Worked Variants of a Minibinder for an Actinomycete Methyltransferase

One acidic residue stands out in the patch considered here: a lone aspartate, in a neighborhood that also holds two arginines and a good many nonpolar side chains. The patch belongs to a class I SAM-dependent methyltransferase from Actinomycetes, and the binder is a 64-residue helical minibinder. Every structure and every effect below is computed from modelled interfaces, not measured by experiment.

Target sequence: MDASGRRTVWDTSEVADDFVLWDDTIGWQWGYPFVFEQLRLVRPDVRVLVDVGCGPGKVAHRAAEDHDLRVHAVDISPRMLALATARYGQPRITFHQAAGWDLPFLDDASVDAAMSCFVLVCVPRREQAQAIAAEAYRVLRPGGRFAVLNAHPGHTGVTFDSFQIGRPGAAYRAGDPIPVRLRRTDGAWVDIVDTYWPAETYHEMLSDVGFAHVWQSVPLLADARRRHGPEAGALERWATERKAPPFLLTVGEK

Starting binder sequence: MTLDDLRALFDVDDLDEEEAREFLRGYEFAREVFGEPPDEGRFVAAFRQLKERNPEAYRFLFVD

Predicted structure:
Amino acid sequence: MDASGRRTVWDTSEVADDFVLWDDTIGWQWGYPFVFEQLRLVRPDVRVLVDVGCGPGKVAHRAAEDHDLRVHAVDISPRMLALATARYGQPRITFHQAAGWDLPFLDDASVDAAMSCFVLVCVPRREQAQAIAAEAYRVLRPGGRFAVLNAHPGHTGVTFDSFQIGRPGAAYRAGDPIPVRLRRTDGAWVDIVDTYWPAETYHEMLSDVGFAHVWQSVPLLADARRRHGPEAGALERWATERKAPPFLLTVGEK
Amino acid sequence: MTLDDLRALFDVDDLDEEEAREFLRGYEFAREVFGEPPDEGRFVAAFRQLKERNPEAYRFLFVD
């Protein structure tokens, strides 16, 4: 965003290309399927999904394909949207350039489910992150769910398969800039800066905007085995993730 | 690639010359960034959707 190193990188071609190339296998093993599960995308009454901060579009694409959903895929970055549309465009996905806190193309109570994956860490102030949650709340129908996926804030300094947030031994407070390393599919690690939010802050962001029920979920080895089969998590690449869950989900029901 | 070749390959008979040049530029750019050819049907859909709904993203991908 500015000289502090926050958020300024999302509008540049280098950052967009790096995120297109992020090795997201860890996300599909330990994260995104559980987002879809919490949103209950298999239910026949869930037909319209908004993906707030869709980035390269892969998650929105999988939701649309696997669950035959209409998806509104939203990102502030025109570069991300151009790349996402070109790679993952399809009739059931509409891409929108917008800030996540301002979705004027969606009416009140017009969507059945909402998700925001690795996005609330991209804004420097709690009020901005909470405004994203407030806009998700506005567009959701009564009984609809908003799911937020992030790196688990209790595991700073831990090197997972393709990412690390924070330095070993460092302590972070709500709103602090935090270094993040991401591994690309070509094996290269790249550096970005996010905003640190503790688990309780994610919960507060959703409860403060009016979600009637808010809960948090941490996908564990048992969850991966239930979802992916009994051999899930057994590969050596998951040795760390078997012991320290890489992600936190925060879910609000309207 | 000629305009006729492009129109036949991508089933986009309605494009004028300027649109066809923009389409081809975007296709080659996407191929370079992804390291593989984009899916043809998806790319046609992206071209039309971005032109109609997101002019800034359209210009990024299809226009210098």

The aspartate is the target's D17. Near it lie V20 and L21, then a helical stretch from P78 to Y88 that carries R79 and R87, and a strand that includes F95. Each variant below is made from the best design so far and compared with it.

1. Q: On the binder, V33 sits in helix 2 and A57 in helix 4. Any predicted binding penalty from the paired swaps V33→I and A57→V?
A: Yes, a plain penalty is predicted, and the starting design stays the best so far. Both swaps add a little nonpolar bulk. Neither the start nor the variant settles into a placement the model trusts, so no contacts are available to explain the result.

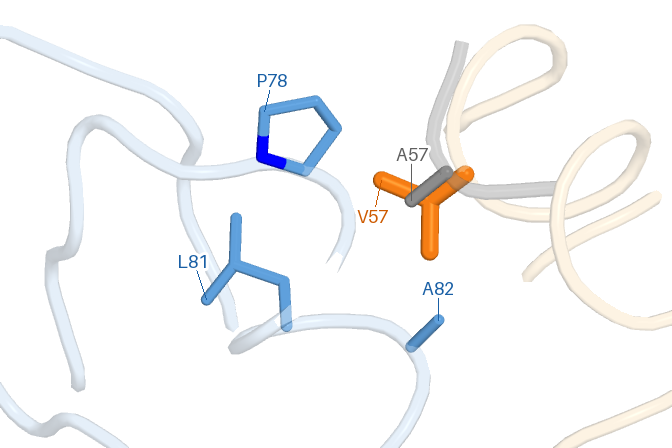
Close-up of A57→V, with the old side chain in gray, the new one in orange, and target residues P78, L81 and A82 in blue. Throughout, dashed lines are the polar contacts of just the one model drawn; the text counts only contacts that most of the models share.

2. Q: F34 is in the binder's helix 2 and L61 in its helix 4. How would F34→M together with L61→Q change the predicted interaction with the target?
A: It would weaken it, plainly, according to the prediction, so the start is kept. One swap gives up an aromatic ring and the other makes a nonpolar side chain polar. Again there is no trusted placement before or after, so the contacts can't say which swap matters.

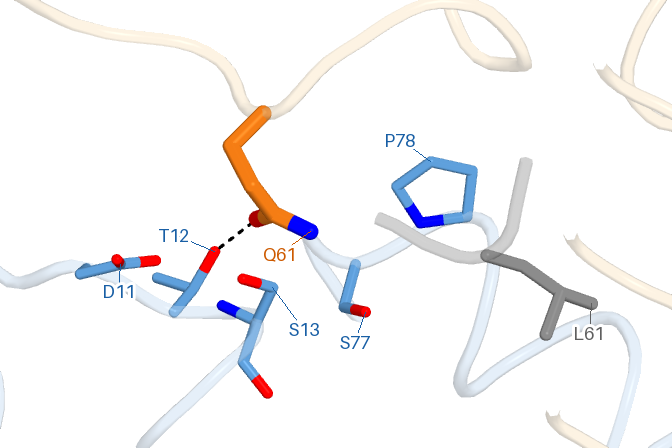
Close-up of L61→Q, the old binder laid onto the new pose, with target residues D11, T12, S13, S77 and P78.

3. Q: F60, a large aromatic residue, lies near the end of the binder's helix 4. Can the F60→A variant out-bind the best design so far, as predicted?
A: Yes, it can: it is predicted to be plainly better and becomes the best design so far. The model now has a placement it trusts, in which A60 rests against the target's P78 and R79 and its backbone hydrogen-bonds to R79. A likely reason is size, since a small residue allows a closer approach here.

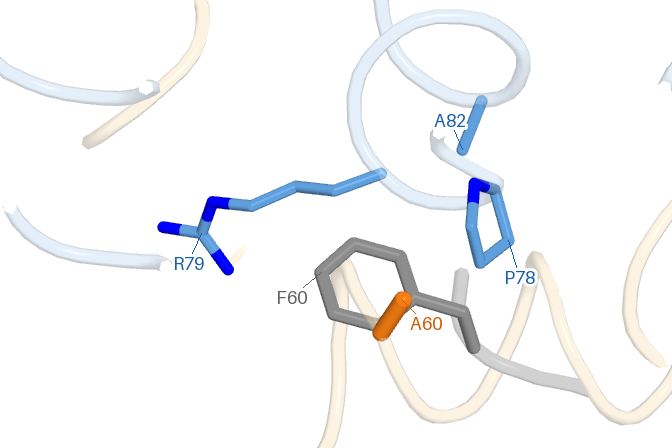
Close-up of F60→A, with target residues P78, R79 and A82.

4. Q: In the best design so far, E56 and A60 both sit on helix 4 and touch the target's P78; A60 also contacts R79. Could E56→T with A60→K weaken the predicted interaction?
A: Yes, it likely weakens it, by a large margin, and the variant is dropped. The trusted placement is lost, and with it the contacts of both residues. Lysine is long and positively charged, which probably suits a tight spot beside R79 poorly, but the threonine was changed too, so the blame can't be assigned.

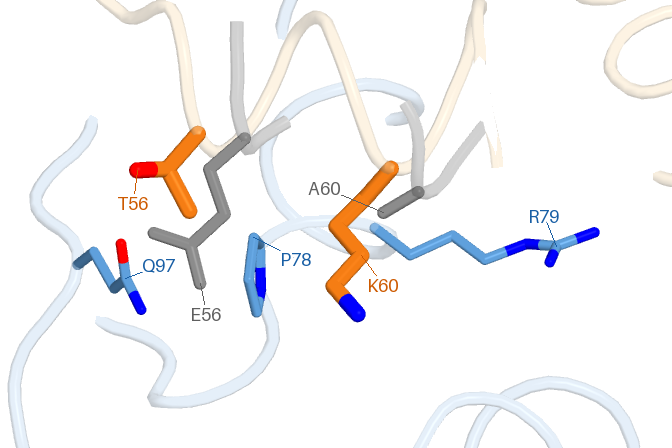
Close-up of A60→K and E56→T, with target residues P78, R79 and Q97.

5. Q: The binder's F34 now lies against the target's P56, K58, L83, R87 and Y88, while L61 covers A82 and L83. Any predicted binding penalty from F34→M plus L61→E?
A: Yes, a large one is predicted, and the best design so far is unchanged. No reliable placement remains. An acid facing A82 and L83 would be a poor match in polarity, and methionine has no ring to offer, but the pair doesn't separate the two effects.

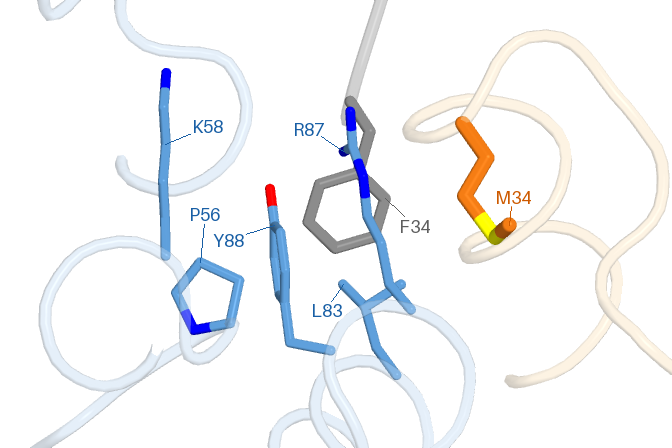
Close-up of F34→M, with target residues P56, K58, L83, R87 and Y88.

6. Q: A60 touches P78 and R79 and makes its backbone hydrogen bond to R79. How would A60→G alone change the predicted interaction with the target?
A: It would weaken it greatly, by prediction, so A60 stays. The swap removes a single methyl group, yet the model no longer finds a placement it trusts. Glycine also makes a helix more flexible, which may contribute.

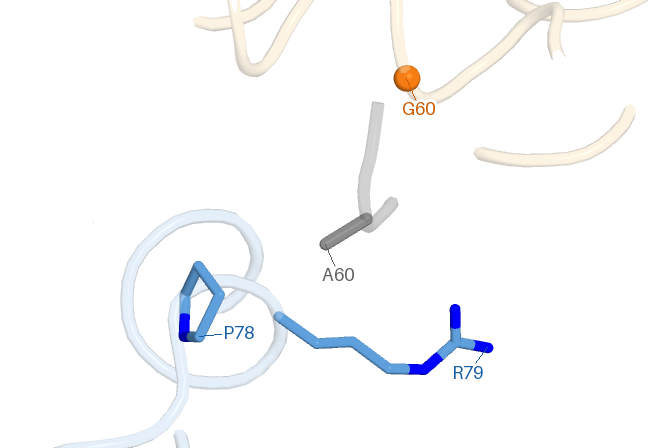
Close-up of A60→G, the variant laid onto the earlier design's pose, with target residues P78 and R79.

7. Q: F29, in the binder's helix 2, lies against the target's D17, R79 and L83; E56, in helix 4, touches P78. Can the variant with F29→R and E56→A out-bind the best design so far, as predicted?
A: Yes, it can, and by a large predicted margin, so both swaps are carried forward. The contacts don't fully explain it. R29 ends up near R79, a like charge that should count against it, and A56 makes only slight contact with P78 and Q97. Elsewhere E32 loses its salt bridge with R184 and its contact with L21, and V33 trades L21 for D17. F34 gains V20 and R42 gains Y88. The binder may have resettled slightly, and neither swap can claim the gain.

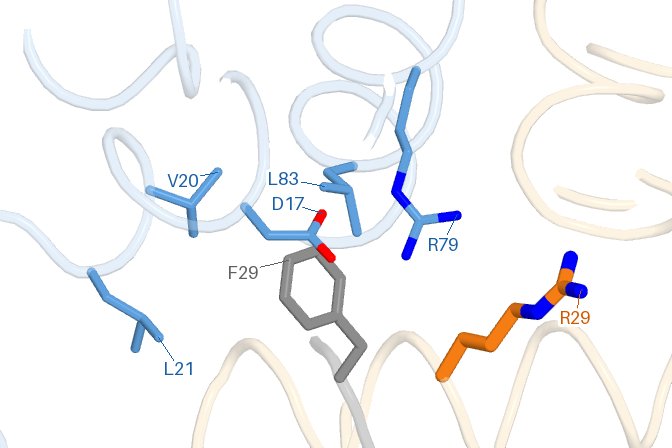
Close-up of F29→R, with target residues D17, V20, L21, R79 and L83.

8. Q: Two binder residues sit at the margins of the contact: A30 in helix 2, just reaching the target's L83, and Q49 in helix 3, just reaching T85. Could A30→M with Q49→E weaken the predicted interaction?
A: Yes, it likely weakens it, and severely; the variant is set aside. The trusted placement disappears. Methionine is much bulkier than alanine and may not fit between helix 2 and the target, though this pair alone can't show which swap is at fault.

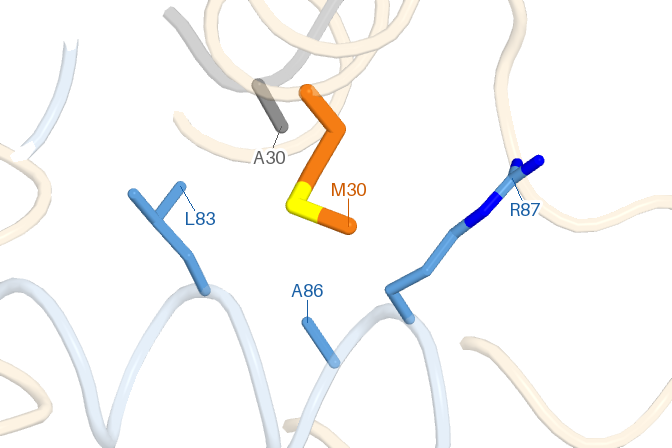
Close-up of A30→M, with target residues L83, A86 and R87.

9. Q: The binder's F34 covers the target's V20, L83 and R87, and F43, in helix 3, sits on A86. Any predicted binding penalty from F34→L and F43→R?
A: Yes, a large penalty is predicted, and both phenylalanines are retained. Neither position keeps a dependable contact. Two aromatic rings are lost at once, and a charged arginine is probably a poor partner for the small, nonpolar A86. The shares of the two swaps remain unknown.

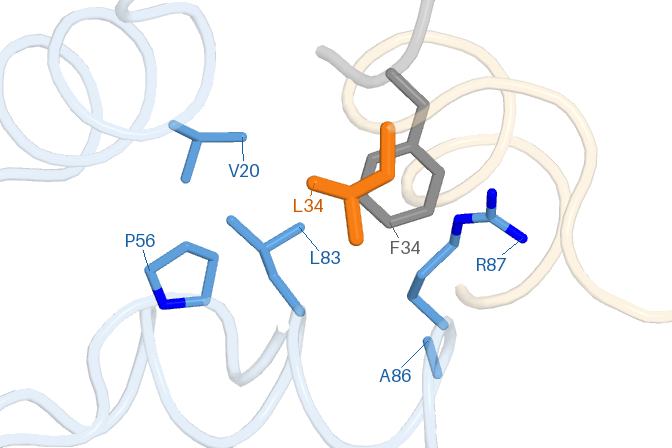
Close-up of F34→L, with target residues V20, P56, L83, A86 and R87.

10. Q: N54, in the loop after the binder's helix 3, only grazes the target's L81 and Q97, and Q49 only grazes T85. How would Q49→E and N54→M together change the predicted interaction?
A: It would strengthen it, plainly, by prediction, and this variant becomes the best design so far. M54 now lies against F95, where a flexible nonpolar side chain is a natural partner for an aromatic ring. The side chain of R53 also gains a hydrogen bond to the backbone of F95. E49 touches T85 as lightly as Q49 did, so the visible change is around M54, although the swaps weren't separated.

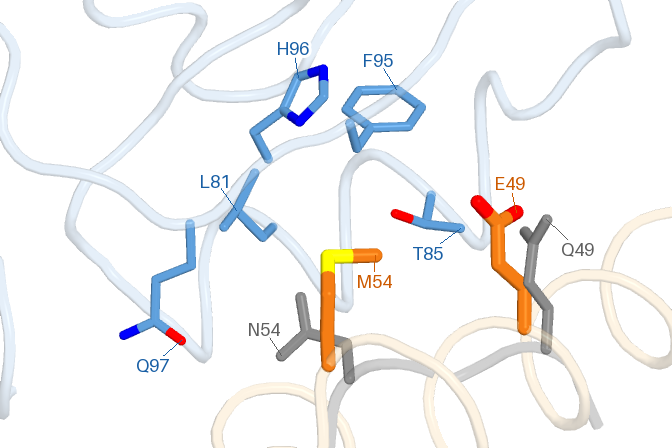
Close-up of N54→M and Q49→E, with target residues L81, T85, F95, H96 and Q97.

11. Q: L50, in the binder's helix 3, rests on the target's A82 and T85, and A60 still holds P78 and R79. Can the variant with L50→I and A60→G out-bind the best design so far, as predicted?
A: No, it falls far short in the prediction, and nothing is carried forward. The trusted placement is gone. A60→G was also costly alone in an earlier design, so it may account for much of this loss; the effect of L50→I stays unresolved.

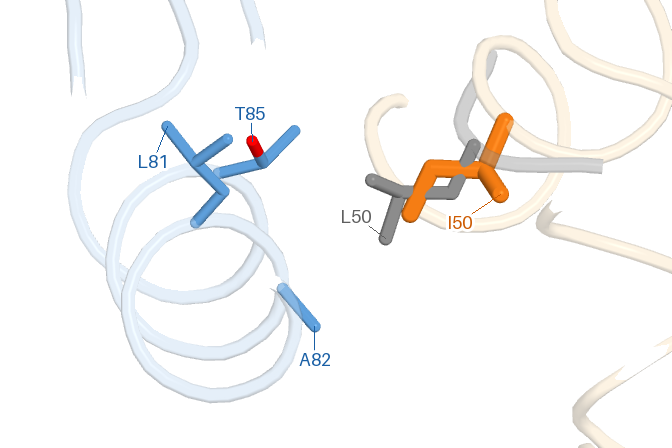
Close-up of L50→I, the variant laid onto the earlier design's pose, with target residues L81, A82 and T85.

12. Q: With L50 still resting on A82 and T85, could L50→F, by itself, weaken the predicted interaction?
A: Yes, it likely weakens it, by a large margin, so L50 stays. F50 still touches A82 and T85, and A56 even gains P78, but M54 loses F95. The larger ring may push the binder out of its best fit, costing contact elsewhere.

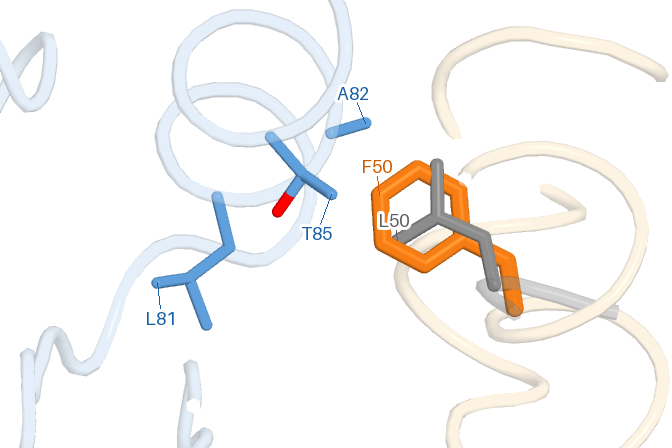
Close-up of L50→F, with target residues L81, A82 and T85.

13. Q: E36, in the loop after the binder's helix 2, forms a salt bridge with the target's R87, while E49 lightly touches T85. Any predicted binding penalty from E36→M and E49→L?
A: Yes, a large one is predicted, and both glutamates remain. No dependable placement survives. Methionine can't form a salt bridge with R87, which is a probable part of the loss, but E49 changed as well.

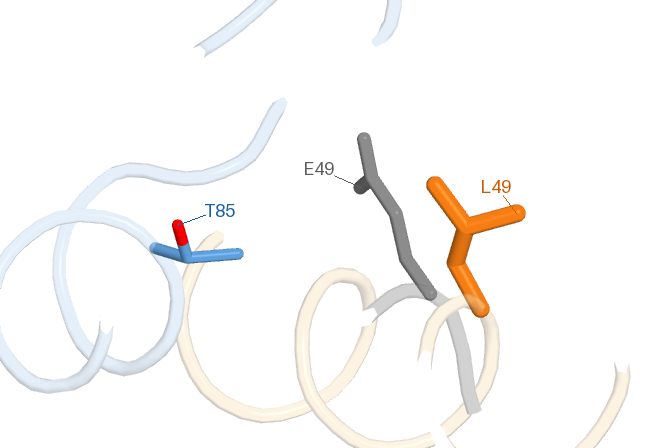
Close-up of E49→L, the variant laid onto the earlier design's pose, with target residue T85.

14. Q: A30 makes slight contact with the target's L83. How would A30→Q alone change the predicted interaction?
A: It would weaken it greatly, by prediction, so the alanine is kept. Yet Q30 reaches more of the target, lightly touching L83, A86 and R87, and E36 now also rests on R87. V33, however, loses D17. The longer polar side chain may crowd this spot; extra contacts alone don't make up for it.

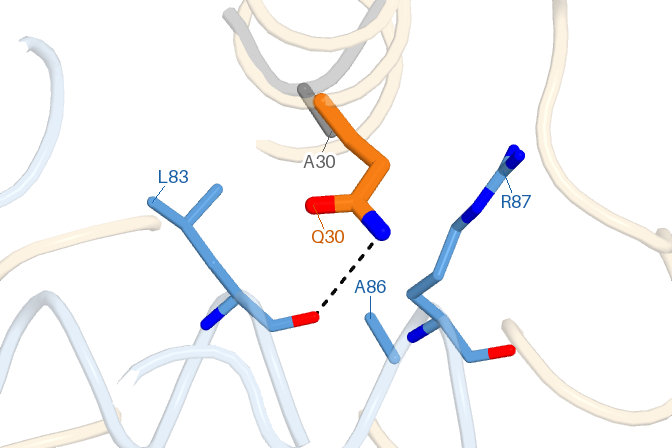
Close-up of A30→Q, with target residues L83, A86 and R87.

15. Q: F43 sits on the target's A86. Can the F43→Y variant, which adds just one hydroxyl group, out-bind the best design so far, as predicted?
A: No, it falls far short in the prediction, and F43 stays. The placement is no longer trusted. The hydroxyl is the only difference, so its added polarity or size is probably unwelcome beside A86.

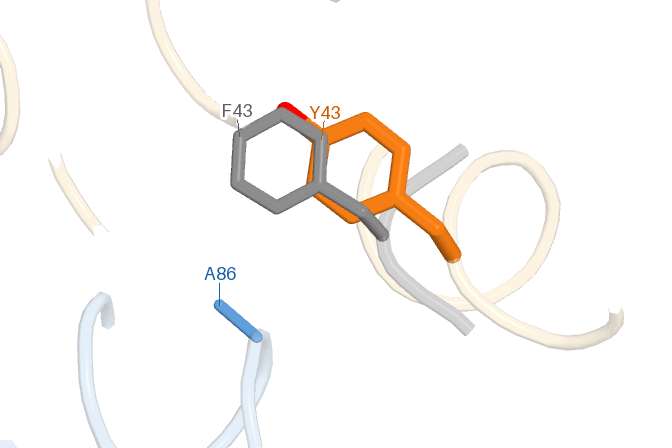
Close-up of F43→Y, with target residue A86.

16. Q: A60 touches P78 and R79 in the best design so far, with its backbone bonded to R79. Could A60→G, alone in this design, weaken the predicted interaction?
A: Yes, it likely weakens it, again by a large margin, and A60 is kept. Here the placement holds and so does the backbone hydrogen bond to R79, but the packing on P78 and R79 is gone. The lost methyl contact is the likeliest reason, though the size of the drop is surprising for so small a change.

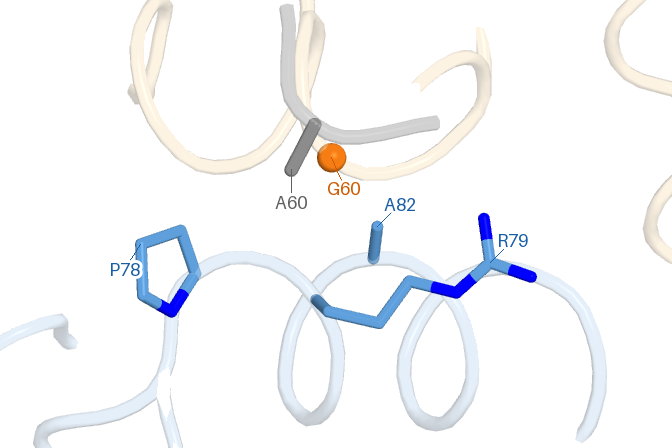
Close-up of A60→G, with target residues P78, R79 and A82.

The best design overall is the variant from paragraph 10, which differs from the start by F29→R, Q49→E, N54→M, E56→A and F60→A. It is predicted to be far better than the start, with an interface the model trusts.

Final binder sequence: MTLDDLRALFDVDDLDEEEAREFLRGYERAREVFGEPPDEGRFVAAFRELKERMPAAYRALFVD

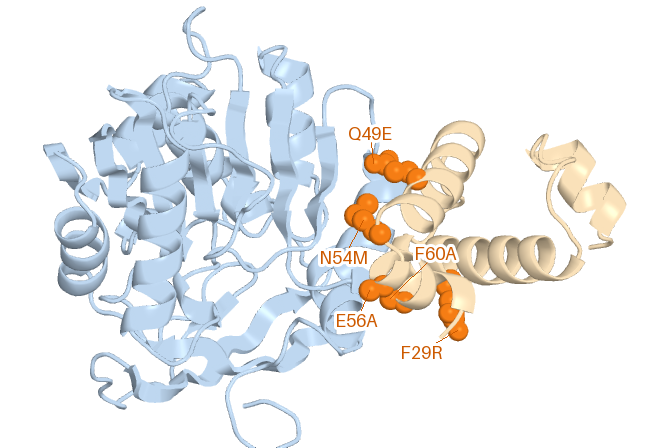
The whole final complex, with the target in pale blue, the binder in pale orange, and the side chains that differ from the start as orange spheres.

What this target wants from a binder

The predictions favor a mostly nonpolar face along the target's P78 to A86. A60 should be small but not absent: alanine is favored over phenylalanine, and glycine costs dearly even when changed alone. L50 suits A82 and T85, where phenylalanine is too much. F43 suits A86, where even tyrosine is costly. A30 is best left small, since glutamine alone does harm. F34, against V20, L83 and R87, and L61, against A82, look best left aromatic and nonpolar respectively, but their swaps were only ever tried in pairs.

Around this face, polar contacts belong where the target offers partners. E36 pairs with R87, the side chain of R42 hydrogen-bonds to the backbone of R87 and G89, and that of R53 to the backbone of F95. R42 and R53 were never varied, so their importance is inferred from contacts alone. At position 54, a nonpolar side chain that can meet F95 is favored, with the caveat that M54 arrived alongside E49.

The things to avoid are bulk at positions 30 and 60, added polarity at 43, and probably the loss of the acid at 36. R29 remains a puzzle: it came in with a large predicted gain despite lying near R79, so it's better treated as an open question than as a rule.